A nanobody against a Daviesbacteria peptidase A2 domain

A protein surface that mixes greasy side chains with charged and polar groups poses a chemical problem: a binder must cover the former without stripping the latter of water and leaving them unpartnered. The target here is a peptidase A2 domain-containing protein from Candidatus Daviesbacteria, possibly a single domain of it, and the binder is a 122-residue nanobody. All structures and binding outcomes are computed predictions, not assay results.

Target sequence: MNFPYTNLPGVPKDTKRPLVPVKFIHKNKNTLPILCLIDSGADYSYLAFDIAVFLGISLKNIKPQKSFGINGSSFICFPSKIDIELGGCKLSIPVHFSNQLSTAFPCILGQEDFFSKARIIFERYKWNLDIKIK

Starting nanobody: QVQLQESGGGLVQPGGSLTLSCAASGYTDGIFVMGWFRQAPGKENEGVAAIRVYTGITTYADSVKGRFTISRDNAKDTVYLRMNSLKPEDTAIYYCASKLFYSVNLGGYDYWGQGTQVTVSS

A model of the two together, with the target as the first chain:
């Protein structure tokens, strides 16, 4: 599956990032496709709380954990699991919900368990991303 | 598509109060953020306040913190900006804006209202 790189919100047009459209699914409800950053530097996948509220996912009984951003600052997250659909492929992945994510990036897909389930080819020189789910 | 309609602007004395409303219609379930922006003559458009629709998390510009409050009526798909202790510097056209979960405009807000004038003068 081939995905073009997409411009970052609020930045110059030559600043593109590997963003892919993903549906999030809980029981009988799903989102419209949300652009998710493919981030090889993230240990986990991170989702905005707003997605949990929209889908009716309760986080009330989940023990919060600290996560650390690239600058060393910490934020609070809630470990969970969610079903996604990407390019017609369905996955169940662990995610960490947080209300401290930027509204520019409501979703980040990271190493556990997104990268472990896919072959990902970054062709930055032509602004392309090729993903094959294994 | 989302349509936004502002109301509640007008002329007010310094130290006075106004409440702006923004009614959303159309595809409102997909709205992620609603916000207020303002533009004074000869100045750049500036973000004033925003609310995340599903969580209620709010943000404010430093210039309005403690004076302005953003809130939302979920039943009516309406966002309010309560403006207290108004100053002449708050004189501007105020715009309501919305950002969807799936935004084709990744740099900002997707839908904008027509604007409502707020004038603060003696």
């Amino acid at each position: 599956m081939n995905f073009p790189y997409t411009n970052l919100p609020g930045v110059p047009k030559d600043t593109k990032r590997p963003l892919v459209p993903v549906k999030f699914i809980h029981k009988n409800k799903n989102t419209l496709p949300i652009l998710c950053l493919i981030d090889s530097g993230a240990d986990y996948s991170y989702l905005a709380f707003d997605i949990a509220v929209f889908l009716g996912i309760s986080l009330k009984n989940i023990k919060p954990q600290k996560s650390f951003g690239i600058n060393g600052s910490s934020f609070i997250c809630f470990p969970s699991k969610i079903d996604i659909e990407l390019g017609g492929c369905k996955l169940s992945i662990p995610v960490h919900f947080s209300n401290q994510l930027s509204t520019a990036f409501p979703c980040i897909l990271g190493q556990e368990d997104f990268f472990s389930k896919a072959r990902i080819i970054f062709e930055r020189y032509k602004w392309n991303l090729d993903i094959k789910i294994k | 598509q989302v349509q936004l309609q502002e109301s509640g602007g007008g002329l007010v004395q310094p130290g006075g109060s106004l409440t702006l409303s923004c009614a959303a219609s159309g595809y409102t379930d997909g709205i992620f953020v609603m916000g207020w922006f303002r533009q004074a003559p000869g100045k750049e458009n500036e973000g004033v306040a925003a609310i995340r629709v599903y969580t209620g998390i709010t943000t404010y510009a430093d210039s309005v913190k403690g004076r302005f409050t953003i809130s939302r009526d979920n039943a009516k798909d309406t966002v309010y900006l309560r403006m207290n202790s108004l100053k002449p510097e708050d004189t501007a056209i105020y715009y309501c804006a919305s950002k969807l979960f799936y935004s084709v405009n990744l740099g900002g807000y997707d839908y904008w209202g027509q604007g409502t004038q707020v004038t603060v003068s003696s």

Residues are numbered sequentially along each chain, not by an antibody scheme. Mutations are always in the binder, whose binding loops are CDR1, CDR2 and CDR3. Each trial is compared with the working design, the best so far.

1. Might the F32Y variant be expected to bind the target more poorly? Result: No; predicted binding is similar. In CDR1, F32 rests against target D50, T103 and P106. Tyrosine keeps these partners and also reaches target A48, so its hydroxyl seems tolerated without clear benefit. The working design keeps F32.

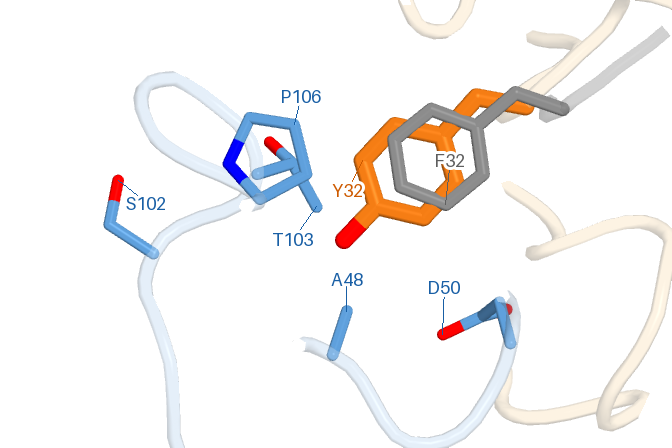
F32Y is shown near target A48, D50, T103 and P106, with the old side chain gray, the new one orange and target residues blue. The close-ups each come from a single predicted structure, whose polar contacts are dashed; the discussion ignores those that don't recur across predictions.

2. Would Y54F/F101W tighten or loosen the predicted grip on the target? Result: Loosen it greatly. Beforehand, Y54 in CDR2 lies against target helix residues D50, V53 and F54, while F101 in CDR3 meets target I34, D50 and I51. With a hydroxyl removed and a ring enlarged, the binder cannot be placed reliably, and this trial cannot apportion the blame. Both mutations are dropped.

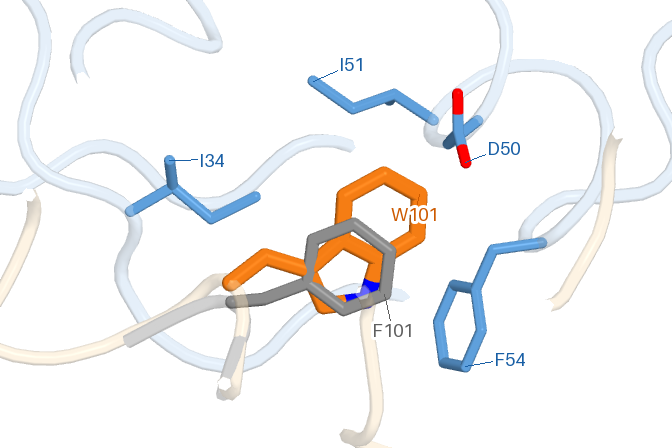
F101W is shown beside target I34, D50, I51 and F54.

3. Where does F32L belong: stronger binder, weaker binder, or no change? Result: Weaker binder, by prediction. Leucine still meets target D50 and T103 but loses P106. Hydrogen bonds from binder R52 to the target N99 backbone and from binder T55 to target D50 also disappear, and new CDR3 contacts with target P9 and A104 do not compensate. Since tyrosine is tolerated, a flat aromatic ring probably helps seat the binder. F32 stays.

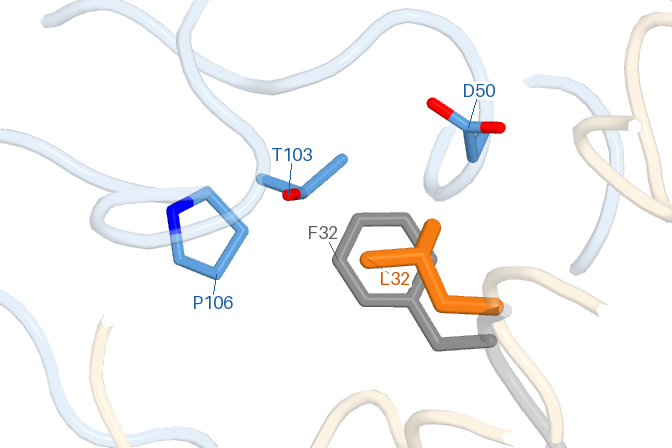
F32L is shown with target D50, T103 and P106.

4. Is binding lost with G107D? Result: Yes, predicted binding declines. Neither glycine nor aspartate at this CDR3 position touches the target consistently, so the contacts do not explain the decline. The mutation is discarded.

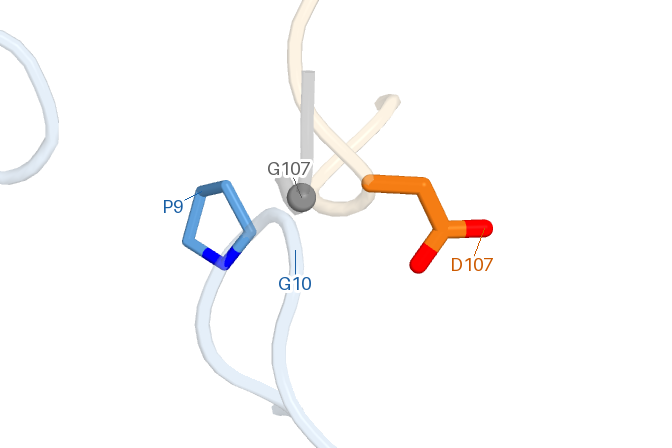
G107D is shown near target P9 and G10.

5. Statement: Y27W/F32Y would impair recognition of the target. True? Result: Not true; modelled recognition stays steady. In CDR1, Y27 leans on target L32, whereas tryptophan finds no lasting partner. Binder Y32 preserves the contacts with target D50, T103 and P106, and binder Y102 picks up target T31. The lost contact may be dispensable, or offset by the other changes. Neither mutation is kept.

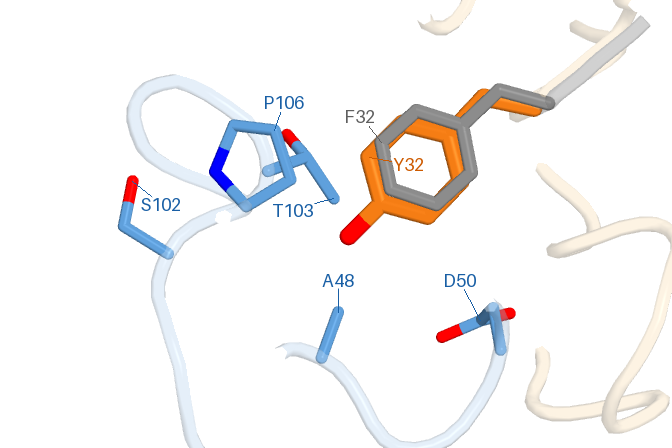
F32Y is shown among target A48, D50, S102, T103 and P106.

6. Could you say whether G107L makes this nanobody a weaker binder? Result: Not weaker; it is predicted to be stronger, in fact. Like the glycine it replaces, leucine has no persistent target contact here, leaving the gain unexplained. Because aspartate fares worse, hydrophobic character may matter more than simply replacing a flexible glycine. G107L enters the working design.

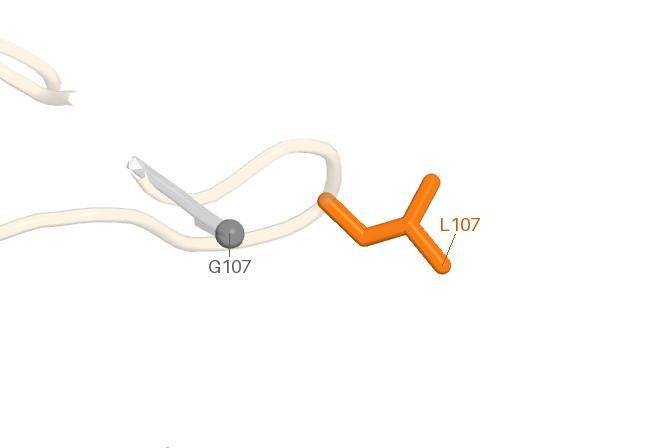
G107L is shown with the old binder laid onto the new pose and no target residue close enough to draw.

7. Might V104A be expected to bind the target more poorly? Result: No; similar binding is expected. In CDR3, V104 sits against target L35, while the smaller alanine only grazes target N7, L8, P9 and L35. The valine contact therefore seems to contribute little. The working design retains V104.

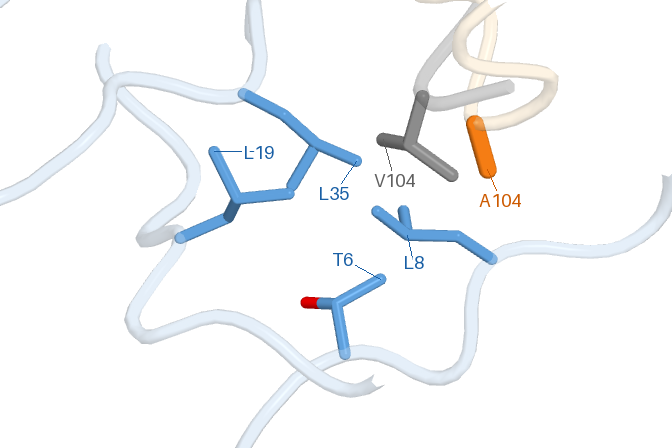
V104A is shown near target T6, L8, L19 and L35.

8. Would F101W alone tighten or loosen the grip on the target? Result: Loosen it, according to the prediction. Tryptophan meets target I34, D50 and I51 just as phenylalanine does, but the neighbouring binder residue Y102 loses contact with target I34. The larger ring may crowd its neighbour on this shared hydrophobic patch. F101 stays.

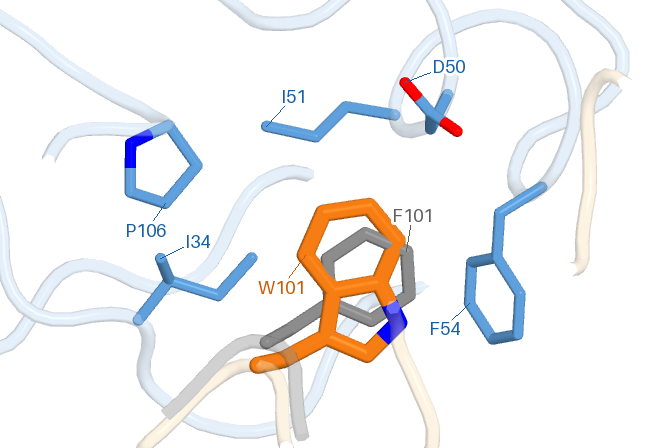
F101W is shown with target I34, D50, I51, F54 and P106.

9. Which bin fits N105S: stronger binder, weaker binder, or no change? Result: Weaker binder, as computed. N105 in CDR3 has no regular target partner, whereas serine touches target P9 and hydrogen-bonds to its backbone. These contacts do not account for the loss, and they show that an added hydrogen bond need not improve a design. N105 is retained.

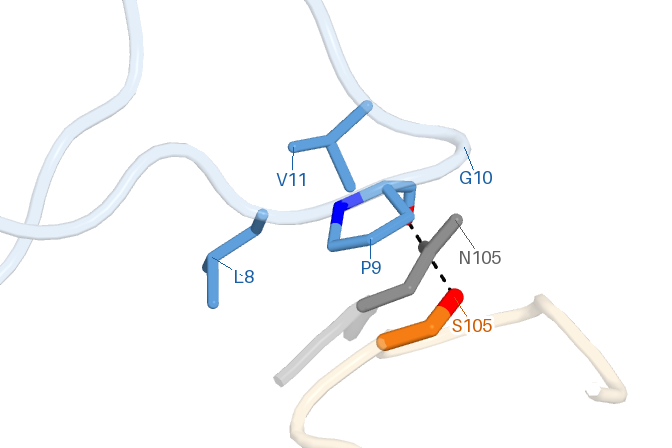
N105S is shown beside target L8, P9, G10 and V11.

10. Is binding lost with Y102F? Result: Yes, modelled binding declines. Both rings lie against target L32 and I34, so no missing contact explains it. Only the hydroxyl is removed, which suggests that extra reach or polarity at the ring's edge is useful at this CDR3 position. The mutation is not carried forward.

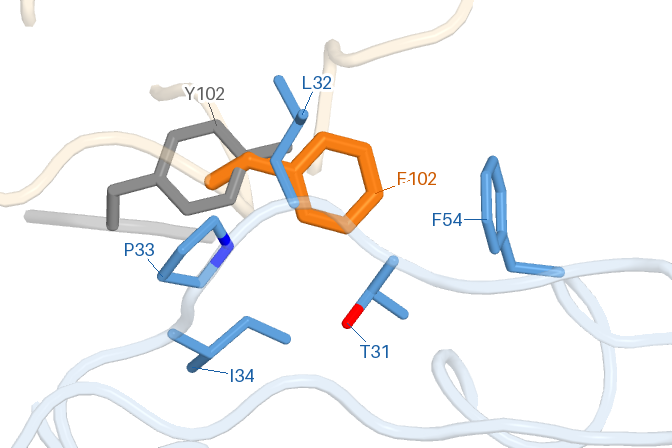
Y102F is shown with target T31, L32, P33, I34 and F54.

11. Statement: K99M would impair recognition of the target. True? Result: True; predicted recognition is severely impaired. Binder K99, at the start of CDR3, only brushes target T103, yet the methionine variant has no dependable bound arrangement. So slight a contact hardly explains the loss; the lysine's charged amine may instead support the loop's shape. K99 stays.

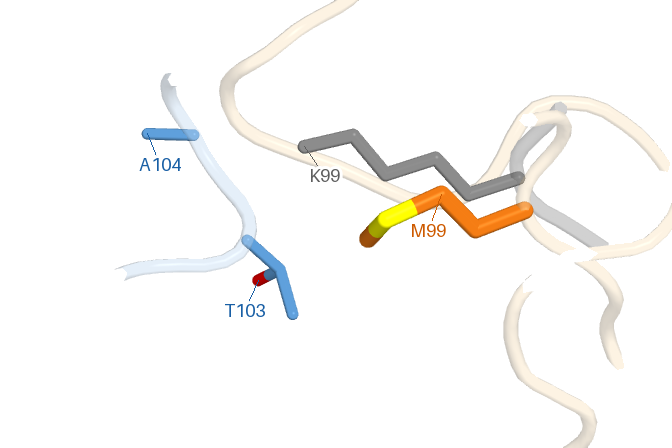
K99M is shown near target T103 and A104.

12. Can you tell whether D29E/L106V makes the nanobody a weaker binder? Result: Not weaker; the prediction is stronger binding. In CDR1, residue 29 only skims target F54 with either acidic side chain. In CDR3, L106 touches target A104, while valine meets target L8, A104 and F105. The shorter, branched side chain may nest better among these nonpolar loop residues, although this trial does not separate the mutations. Both join the working design.

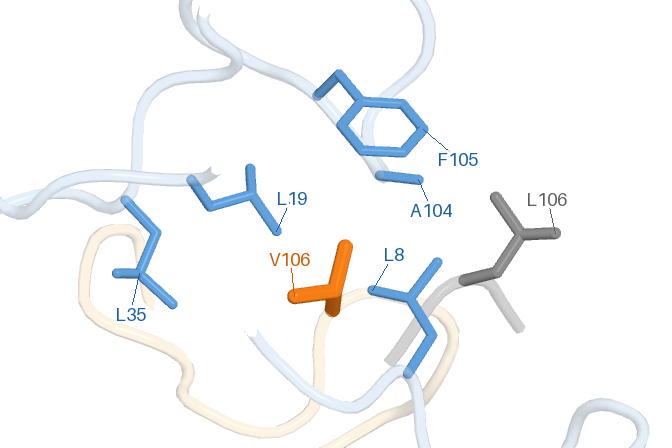
L106V is shown near target L8, L19, L35, A104 and F105, with the old binder laid onto the new pose.

13. Might the F101G variant be expected to bind more poorly? Result: Yes, far poorer binding is expected. Removing the ring ends this position's contacts with target I34, D50 and I51, and the binder shifts. Its F32 moves from target T103 and P106 to I51 and F54, its V33 leaves target T103, and its Y102 hydrogen-bonds to target D50. Binder F101 appears to anchor the whole arrangement and is retained.

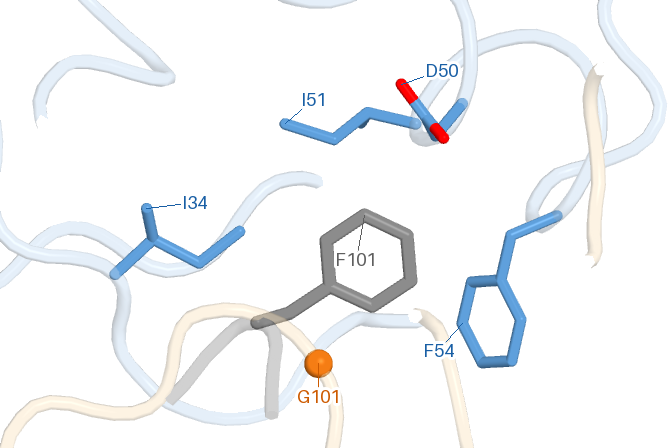
F101G is shown with target I34, D50, I51 and F54.

14. Would Y102W tighten or loosen the modelled grip on the target? Result: Tighten it greatly. Tryptophan keeps tyrosine's contacts with target L32 and I34 and adds target T31 and F54. Its broad indole probably covers more nonpolar surface between strand and helix. It also retains a hydrogen-bond donor, which the less successful phenylalanine lacks. Y102W enters the working design.

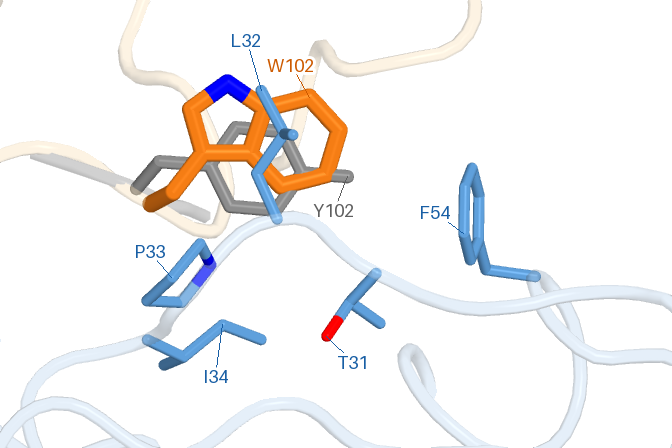
Y102W is shown with target T31, L32, P33, I34 and F54.

15. How would you sort E29D: stronger binder, weaker binder, or no change? Result: No appreciable change is predicted. Either side chain makes only glancing contact with target F54. This reversal suggests that L106V supplies most of the gain in trial 12. The working design keeps E29.

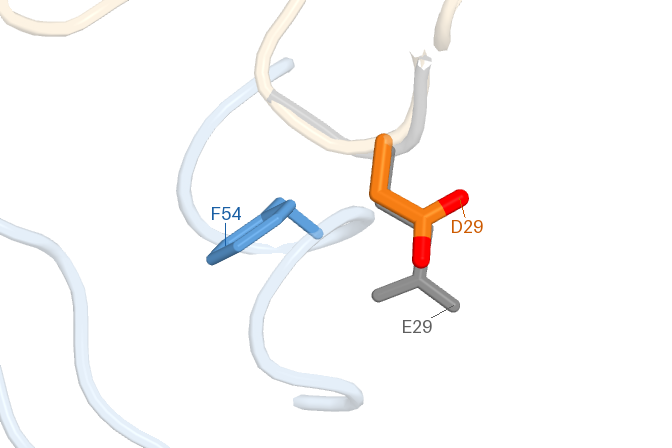
E29D is shown near target F54.

16. Is binding lost with Y54F/V104L? Result: Yes, predicted binding declines sharply. Phenylalanine keeps tyrosine's contacts with target D50, V53 and F54, and leucine settles against target L35, which valine now only grazes. The contacts offer no explanation. Both trials containing Y54F fare very badly, casting suspicion on the missing hydroxyl, but that mutation is never tested alone. Neither mutation is kept.

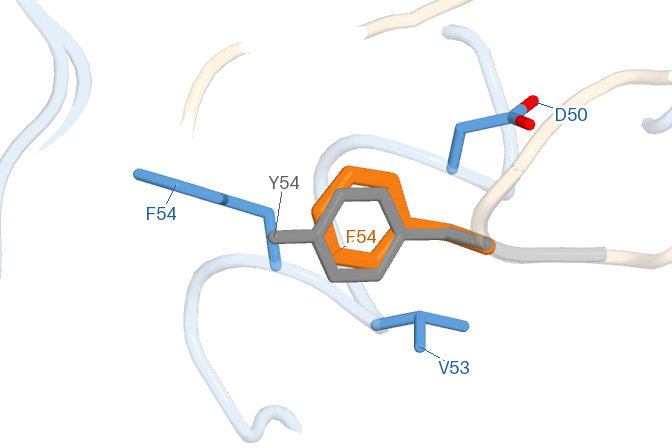
Y54F is shown beside target D50, V53 and F54.

The best design overall comes from trial 14 and carries D29E/Y102W/L106V/G107L. It is predicted to bind far better than the starting nanobody, and its interface is modelled with confidence.

Final nanobody: QVQLQESGGGLVQPGGSLTLSCAASGYTEGIFVMGWFRQAPGKENEGVAAIRVYTGITTYADSVKGRFTISRDNAKDTVYLRMNSLKPEDTAIYYCASKLFWSVNVLGYDYWGQGTQVTVSS

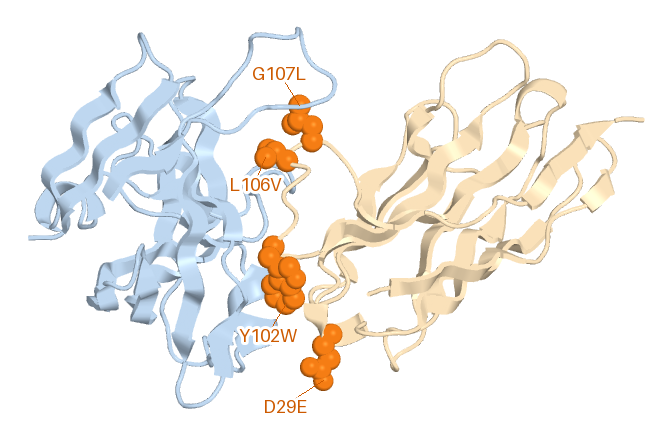
The final complex is shown with the target pale blue, the binder pale orange and the side chains that differ from the start as orange spheres.

The predictions favor aromatic side chains around the target's F49–F54 helix and the nearby L32 and I34: phenylalanine at binder position 101, tryptophan at 102, and phenylalanine or tyrosine at 32. They also favor a compact valine at binder position 106 and leucine at 107, both of which touch target L8 in the final complex. Target D50 is partnered by a salt bridge from binder R52 and a hydrogen bond from binder T55, though neither is tested by mutation.

On the binder, the predictions support keeping K99, N105 and, less certainly, Y54, while allowing either acid at 29 and valine or alanine at 104. They argue against leucine at 32, glycine or tryptophan at 101, phenylalanine at 102 and aspartate at 107.